Q: The target is a VOC domain-containing protein from Pseudomonadota, with this sequence: MAIQTIFAHVSCSDLEASIGWYEKLFGKAPQRRPMPGLAEWQFSDSAEVQLFEDKDKADTSTLTLGVLPLAPERLRLVDAGLEPGPIEKADHFWIMRMRDPDGNLMVFASAERD

The starting design is a 67-residue minibinder: DKDLKFSDLELLGEMKVGDWTSRVIKAIDENGKEVQILASFNEKTKELYLLVFDREGNYKEYSMQVN

Predicted structure:
Amino acid sequence: MAIQTIFAHVSCSDLEASIGWYEKLFGKAPQRRPMPGLAEWQFSDSAEVQLFEDKDKADTSTLTLGVLPLAPERLRLVDAGLEPGPIEKADHFWIMRMRDPDGNLMVFASAERD
Amino acid sequence: DKDLKFSDLELLGEMKVGDWTSRVIKAIDENGKEVQILASFNEKTKELYLLVFDREGNYKEYSMQVN
């Protein structure tokens, strides 16, 4: 297998100000903080998210997350104090969107609403 | 069917959930705008769906049958 792992990258203006929001988003603390200004969450052998402090790029990232099903995930996020947008039906998927503290776009997509 | 035109493709992730194999791809659309493409293949129905998001969260959908 040629590709072992792929990283999604999200920039923030202040890691310590954002990290609690991402802990709520992901439902867990980061697994690694390999250097100042960087936190990493691992979701599988091949899926990781890096949250990196880079003030020049702090609102430029989009993170697309696949979940199954969508409505329970929305409930979890609301219960955690986050503000996800409404669930919308696309032709074949259910989606919802929200913005992180810096304005980065989070997109959740699922084949099943419930 | 109108062909989609994307450039500068970068694979961001792959996941398998239920019957779906999905890839998230960063790309540049024909207007020079950055988009993310959720390319999902259903192993049961053999259909491929593309969900293309712009930075504002607007999206377009495309589908095709893979035999």

What does the site look like?

A: The target's strands present Thr64, Ile95, Arg97 and Val107, and its loops add Leu68 and a stretch from Ala90 to Phe93. Every structure and outcome discussed here is a computed prediction rather than a measurement.

Q: What does Glu61Asp do to the binder?

A: Glu61, on the fifth strand, has no assignable contacts, because the starting design cannot be placed reliably on the target. The calculation is indifferent to the mutation. The variant's placement is just as uncertain, and the start remains the baseline.

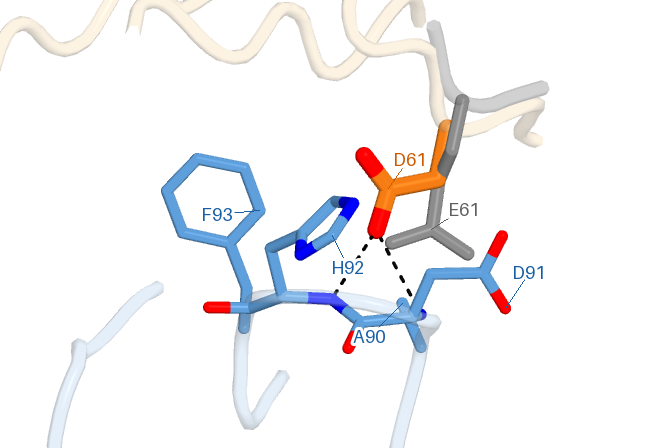
Glu61Asp is shown with the old side chain in gray, the new one in orange, and target Ala90, Asp91, His92 and Phe93 in blue. Throughout, dashed lines are the polar contacts of just the one model drawn; the discussion ignores those that don't recur across predictions.

Q: What about Phe53Ile?

A: Phe53, on the fourth strand, likewise has no known partners. This variant is favored by the calculation and becomes the baseline. The binder now takes a definite position, with Ile53 against target Thr64 and Val107. A compact branched side chain probably fits this patch better than a ring.

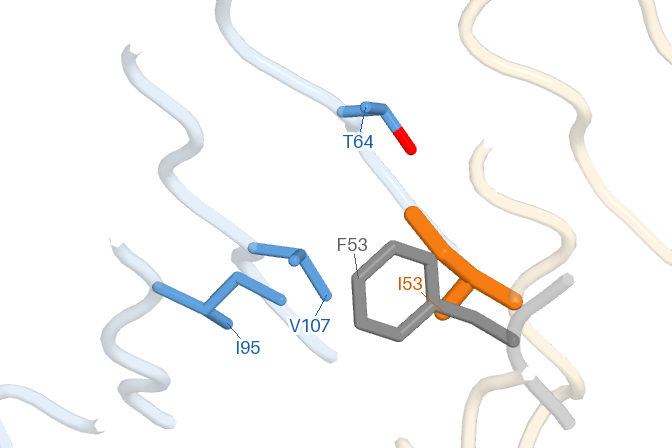
Phe53Ile is shown with target Thr64, Ile95 and Val107.

Q: How does Val17Ile fare?

A: Val17, on the first strand, rests against target Leu68. The calculation has no real preference, so valine stays. Ile17 also reaches target Val67, but the added contact seems to count for little.

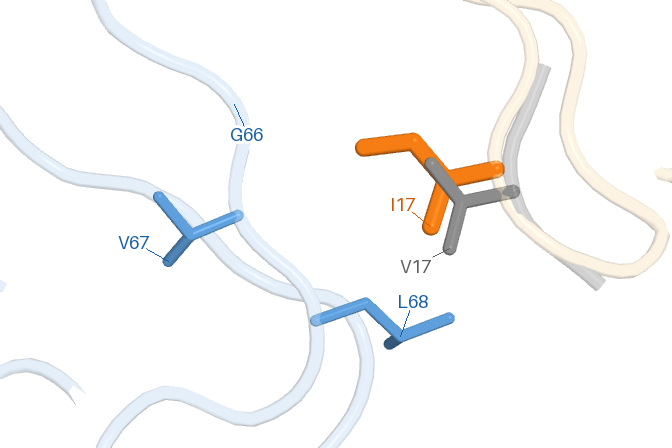
Val17Ile appears beside target Gly66, Val67 and Leu68.

Q: And Leu38Ile/Ile53Asp/Glu56Tyr?

A: Leu38, on the third strand, contacts target Phe93, Ile53 meets target Thr64 and Val107, and the loop residue Glu56 grazes target Arg99 and Leu105. The combination is strongly disfavored, and the binder loses its reliable placement. Burying aspartate's charge in a largely nonpolar patch is a plausible cause, though no mutation is isolated here.

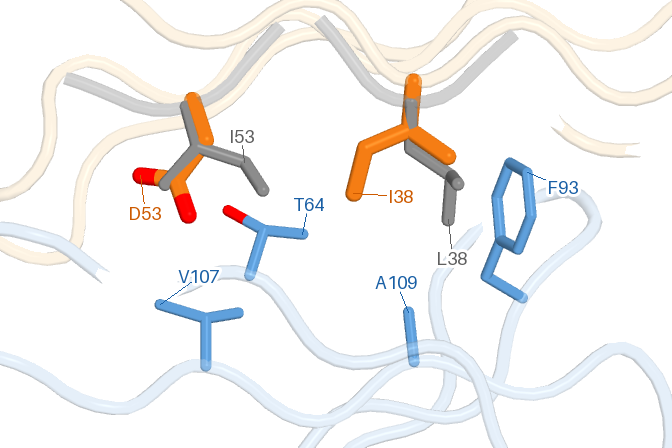
Leu38Ile and Ile53Asp are laid onto the earlier design's pose, with target Thr64, Phe93, Val107 and Ala109.

Q: What does Glu61Asp do with Ile53 present?

A: Glu61 now lies against target Ala90, Asp91 and Phe93, and hydrogen-bonds to the target backbone at Asp91, His92 and Phe93. The calculation strongly favors the mutation, which joins the baseline. Asp61 keeps those interactions and adds packing against target His92, though it too sits near the like charge of target Asp91. Elsewhere, binder Met15 meets target Phe43 and binder Trp20 meets target Leu68. The shorter side chain may let the whole binder settle closer, a benefit that apparently needs Ile53 first.

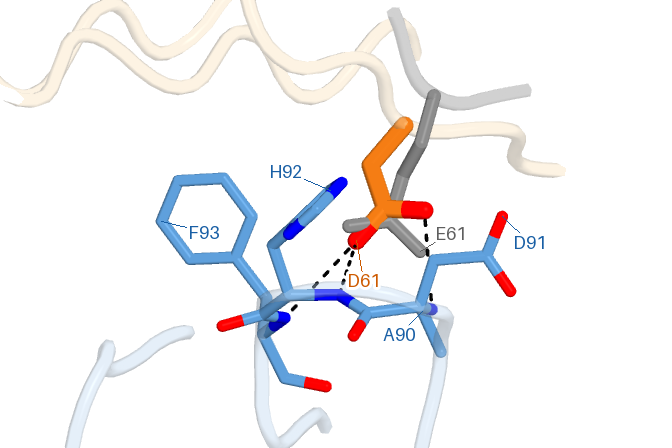
Glu61Asp is shown at the target loop from Ala90 to Phe93.

Q: What happens with Val17Ile/Arg55Lys/Asp61Glu?

A: Val17 touches target Leu68, the loop residue Arg55 hydrogen-bonds to the backbone of target Thr60, and Asp61 holds the loop around target His92. This variant is disfavored. Ile17 keeps its partner, but Lys55 makes only glancing contacts, and the packing gained with Asp61 disappears. The return to glutamate is the likeliest cause, given its effect alone.

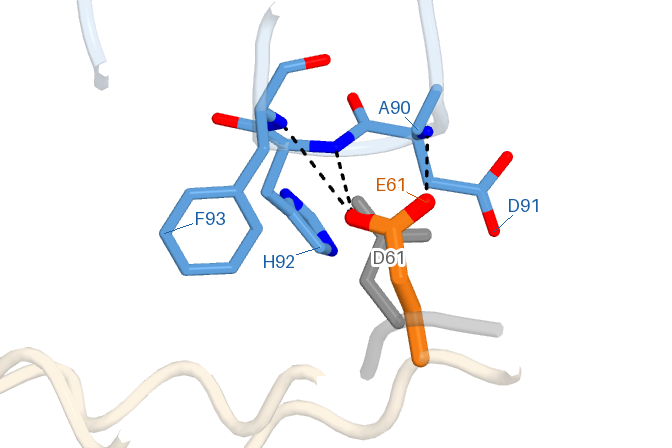
Asp61Glu is shown with target Ala90, Asp91, His92 and Phe93.

Q: What about Asp54Trp?

A: Asp54, on the fourth strand, only brushes target Leu105. Tryptophan is strongly disfavored by the calculation. It makes the same faint contact, while binder Arg55 gains packing against target Thr60 and binder Met15 leaves target Phe43. These contacts do not explain so large an effect; perhaps aspartate supports the binder's adjoining loop.

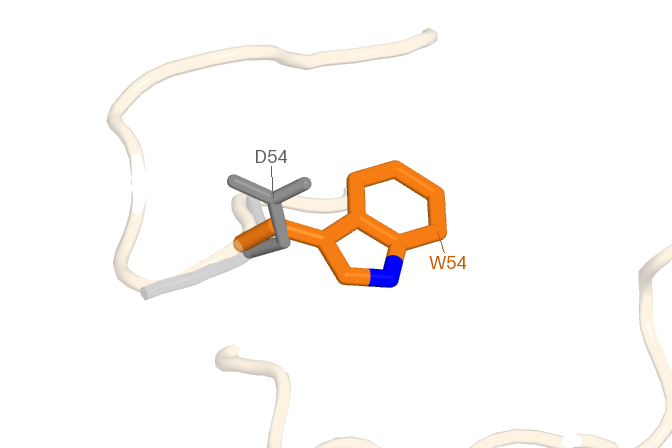
Asp54Trp is shown with no target residue close enough to draw.

Q: How does Tyr59Ala compare?

A: Tyr59, on the fifth strand, hydrogen-bonds to target Glu88 and lies across target Ala90, Ile95 and Arg97. The calculation disfavors alanine by a wide margin. Ala59 hardly reaches target Ile95 and Arg97, which suggests that this surface needs a large side chain to cover it.

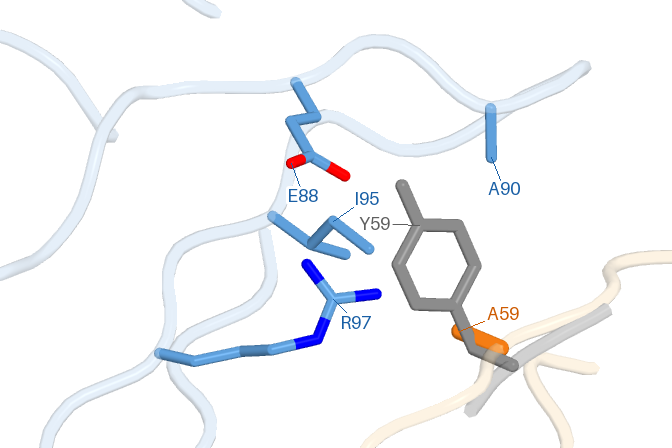
Tyr59Ala appears with target Glu88, Ala90, Ile95 and Arg97.

Q: And Arg55Ala?

A: Arg55 has its hydrogen bond to the backbone of target Thr60. The variant is neither favored nor disfavored, so the baseline stands. Ala55 skims target Thr62 and Leu105, binder Trp20 gains a hydrogen bond to target Glu112, and binder Met15 loses target Phe43. The arginine's bond appears dispensable.

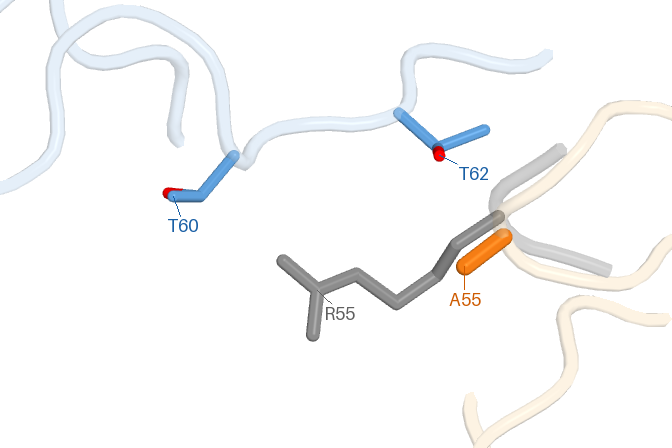
Arg55Ala is shown near target Thr60 and Thr62.

Q: What does Asp61Thr do?

A: Asp61 bonds to the target backbone from Asp91 to Phe93. Threonine is heavily disfavored. It still touches target Ala90 and Asp91 but makes none of those bonds. Binder Glu14 also loses its backbone bonds to target Ser44 and Ser46, and binder Met15 leaves target Phe43. The carboxylate's grip on the backbone seems to outweigh any repulsion from target Asp91.

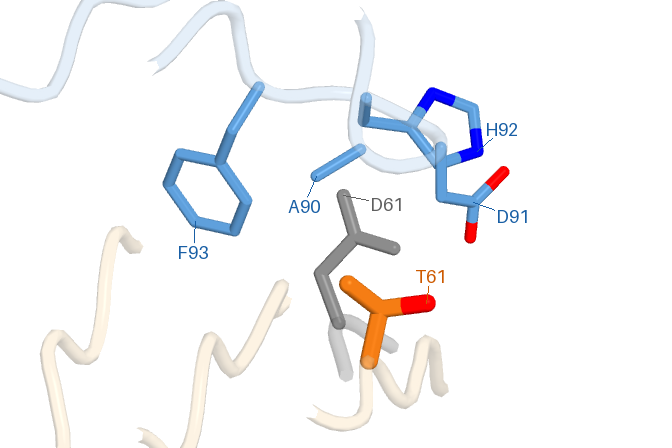
Asp61Thr is shown at the target loop from Ala90 to Phe93.

Q: What about Val17Ile/Ser22Asn/Tyr59Phe?

A: Val17 touches target Leu68, Ser22 on the second strand has no steady partner, and Tyr59 bonds to target Glu88 while covering its neighbors. The calculation favors this variant, and all three mutations enter the baseline. Ile17 adds target Val67, Asn22 grazes target Gly66, and Phe59 lies against target Glu88, Ala90, Ile95 and Arg97 without the hydrogen bond. The ring thus seems to matter more than the hydroxyl, although the gain cannot be assigned to any one mutation.

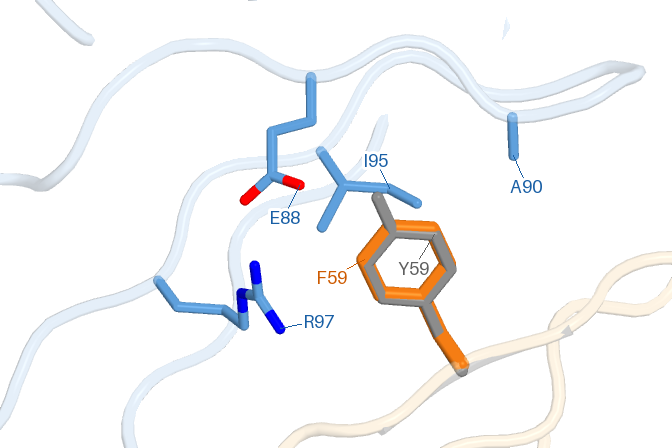
Tyr59Phe appears with target Glu88, Ala90, Ile95 and Arg97.

Q: How does Leu11Tyr fare?

A: Leu11, on the first strand, sits against target Ile6. The mutation is disfavored. Tyr11 keeps that contact, but binder Val24 loses target Thor64's neighborhood, specifically its packing against Thr64, so the bulkier ring may nudge the binder's sheet out of position.

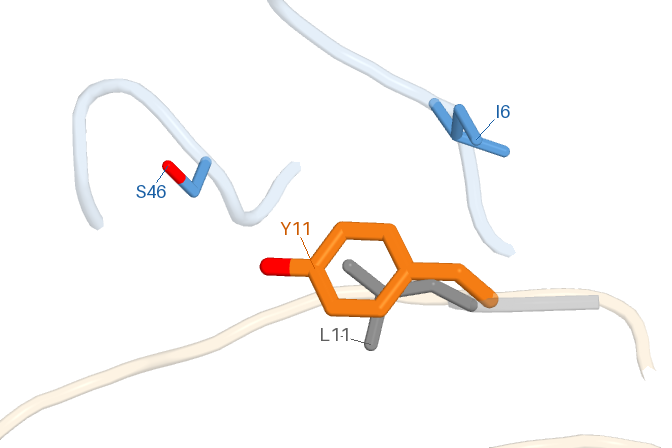
Leu11Tyr is shown with target Ile6 and Ser46.

Q: And Val24Met?

A: Val24, on the second strand, rests on target Thr64. The calculation disfavors methionine. Met24 touches the same residue, and the backbone of binder Glu14 even gains a hydrogen bond to target Ser46, so the contacts do not explain the result. Valine's preference for strands may contribute.

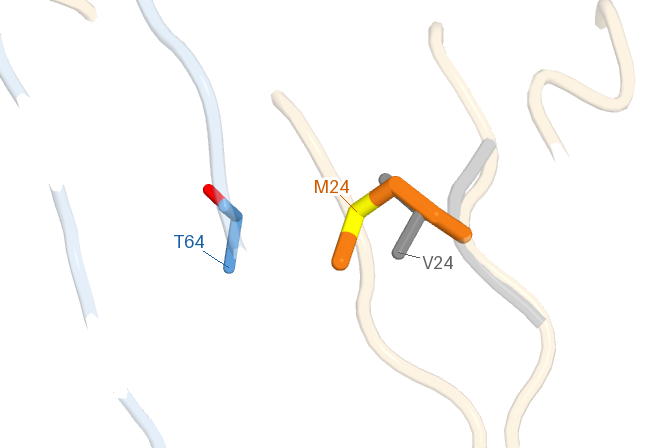
Val24Met is shown beside target Thr64.

Q: What happens with Glu14Ala/Ser40Lys/Asp61Glu?

A: Glu14, on the first strand, bonds through its backbone to target Ser44 and Ser46. Ser40, on the third, touches target Phe93, in the loop that Asp61 holds. The variant is strongly disfavored and has no dependable placement. Glutamate at 61 has already fared worse than aspartate with Ile53 present, and lysine may crowd target Phe93, but the effects cannot be separated.

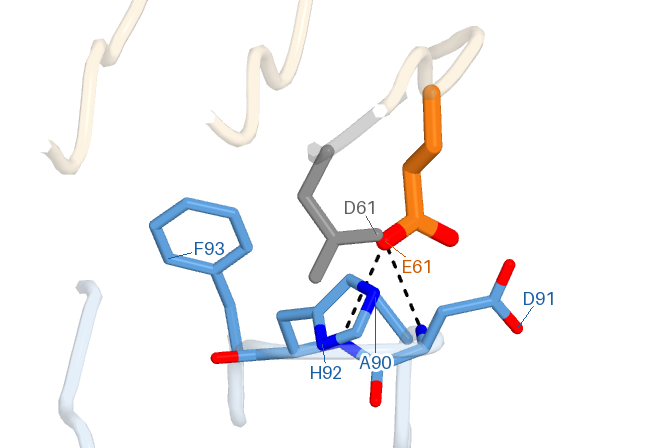
Asp61Glu is shown at the target loop from Ala90 to Phe93.

Q: What about Leu12Ile/Glu14Gln/Leu38Phe?

A: Leu12, on the first strand, lightly touches target Ile6, Phe7, Ala8 and Ser46, Glu14 makes its backbone bonds, and Leu38 meets target Phe93. This set is disfavored by the calculation. Ile12 settles against target Ala8, Gln14 keeps the backbone pairing, and Phe38 spreads over target Thr64, Gly66, Phe93 and Ala109, while binder Phe59 loses target Glu88. The larger residue at 38 might act as a wedge despite its extra contacts, though it is not tested alone.

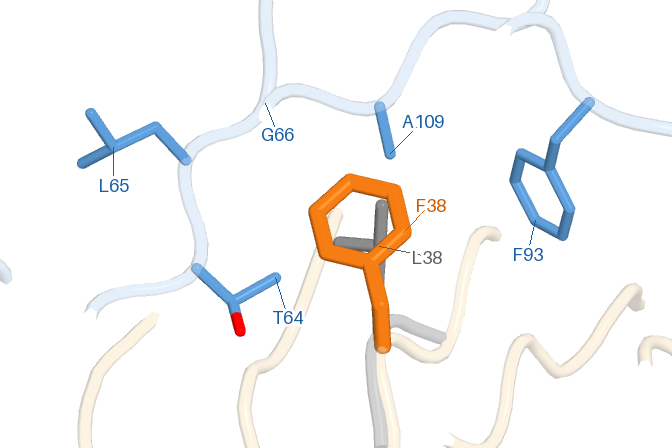
Leu38Phe appears with target Thr64, Leu65, Gly66, Phe93 and Ala109.

Q: How does Asp61Phe compare?

A: Asp61 still sits on the target loop from Ala90 to Phe93. The calculation strongly disfavors phenylalanine, and the binder's position becomes uncertain. A bulky ring cannot make the carboxylate's hydrogen bonds and probably does not fit.

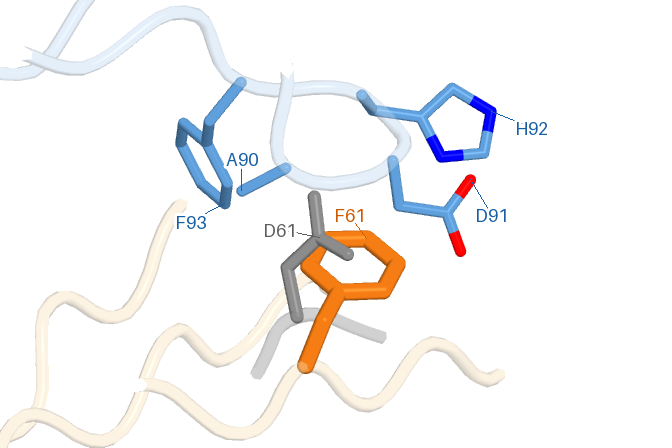
Asp61Phe is shown with target Ala90, Asp91, His92 and Phe93.

Q: And Arg55Asp/Asp61Arg/Tyr62Thr?

A: In this baseline Arg55 only skims target Thr60, Thr62, Arg99 and Leu105, Asp61 holds its target loop, and Tyr62 brushes target His92. The variant is heavily disfavored, with no reliable placement. Arginine might seem a good partner for target Asp91, but it probably cannot replace aspartate's bonds to the backbone. The other mutations may share the blame.

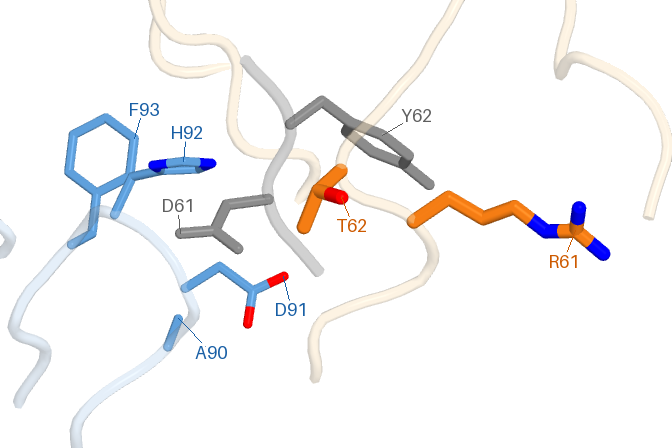
Asp61Arg and Tyr62Thr are laid onto the earlier design's pose, with target Ala90, Asp91, His92 and Phe93.

Q: Which design comes out best overall?

A: The one carrying Val17Ile/Ser22Asn/Phe53Ile/Tyr59Phe/Glu61Asp. It is strongly favored over the start, and its interface is predicted with confidence.

Its sequence is: DKDLKFSDLELLGEMKIGDWTNRVIKAIDENGKEVQILASFNEKTKELYLLVIDREGNFKDYSMQVN

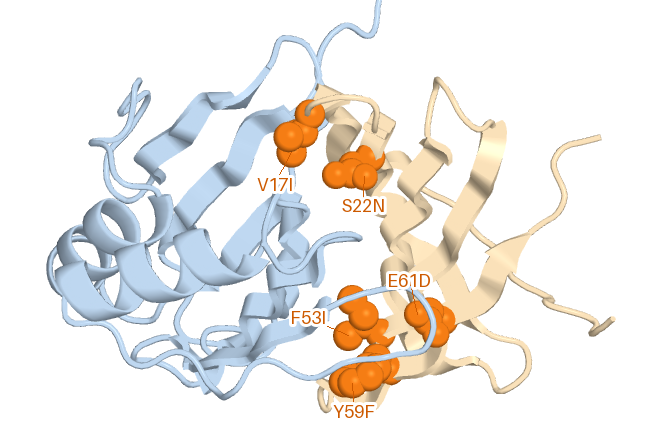
The whole final complex is shown with the target in pale blue, the binder in pale orange, and side chains that differ from the start as orange spheres.

Q: What does this target want from a binder?

A: The predictions point most clearly to three binder positions. At 53 they favor a branched hydrophobic residue, isoleucine, against target Thr64 and Val107. At 61 they favor aspartate, a short carboxylate bonding to the target backbone from Asp91 to Phe93. At 59 they favor an aromatic ring over target Ala90, Ile95 and Arg97, with no apparent need for a hydroxyl.

Around these, binder Leu38, Ser40, Tyr49 and Leu51 surround target Phe93, binder Ile17 and Trp20 cover target Leu68, and binder Gln36 and the Glu14 backbone supply hydrogen bonds, though most of these are not tested singly. Binder position 55 tolerates alanine.

The predictions argue against glutamate, threonine or phenylalanine at 61, alanine at 59, and tryptophan in place of Asp54, and less directly against a charge at 53. They also favor keeping modest aliphatic side chains at 11, 24 and probably 38, where the bulkier replacements tried are all in disfavored variants.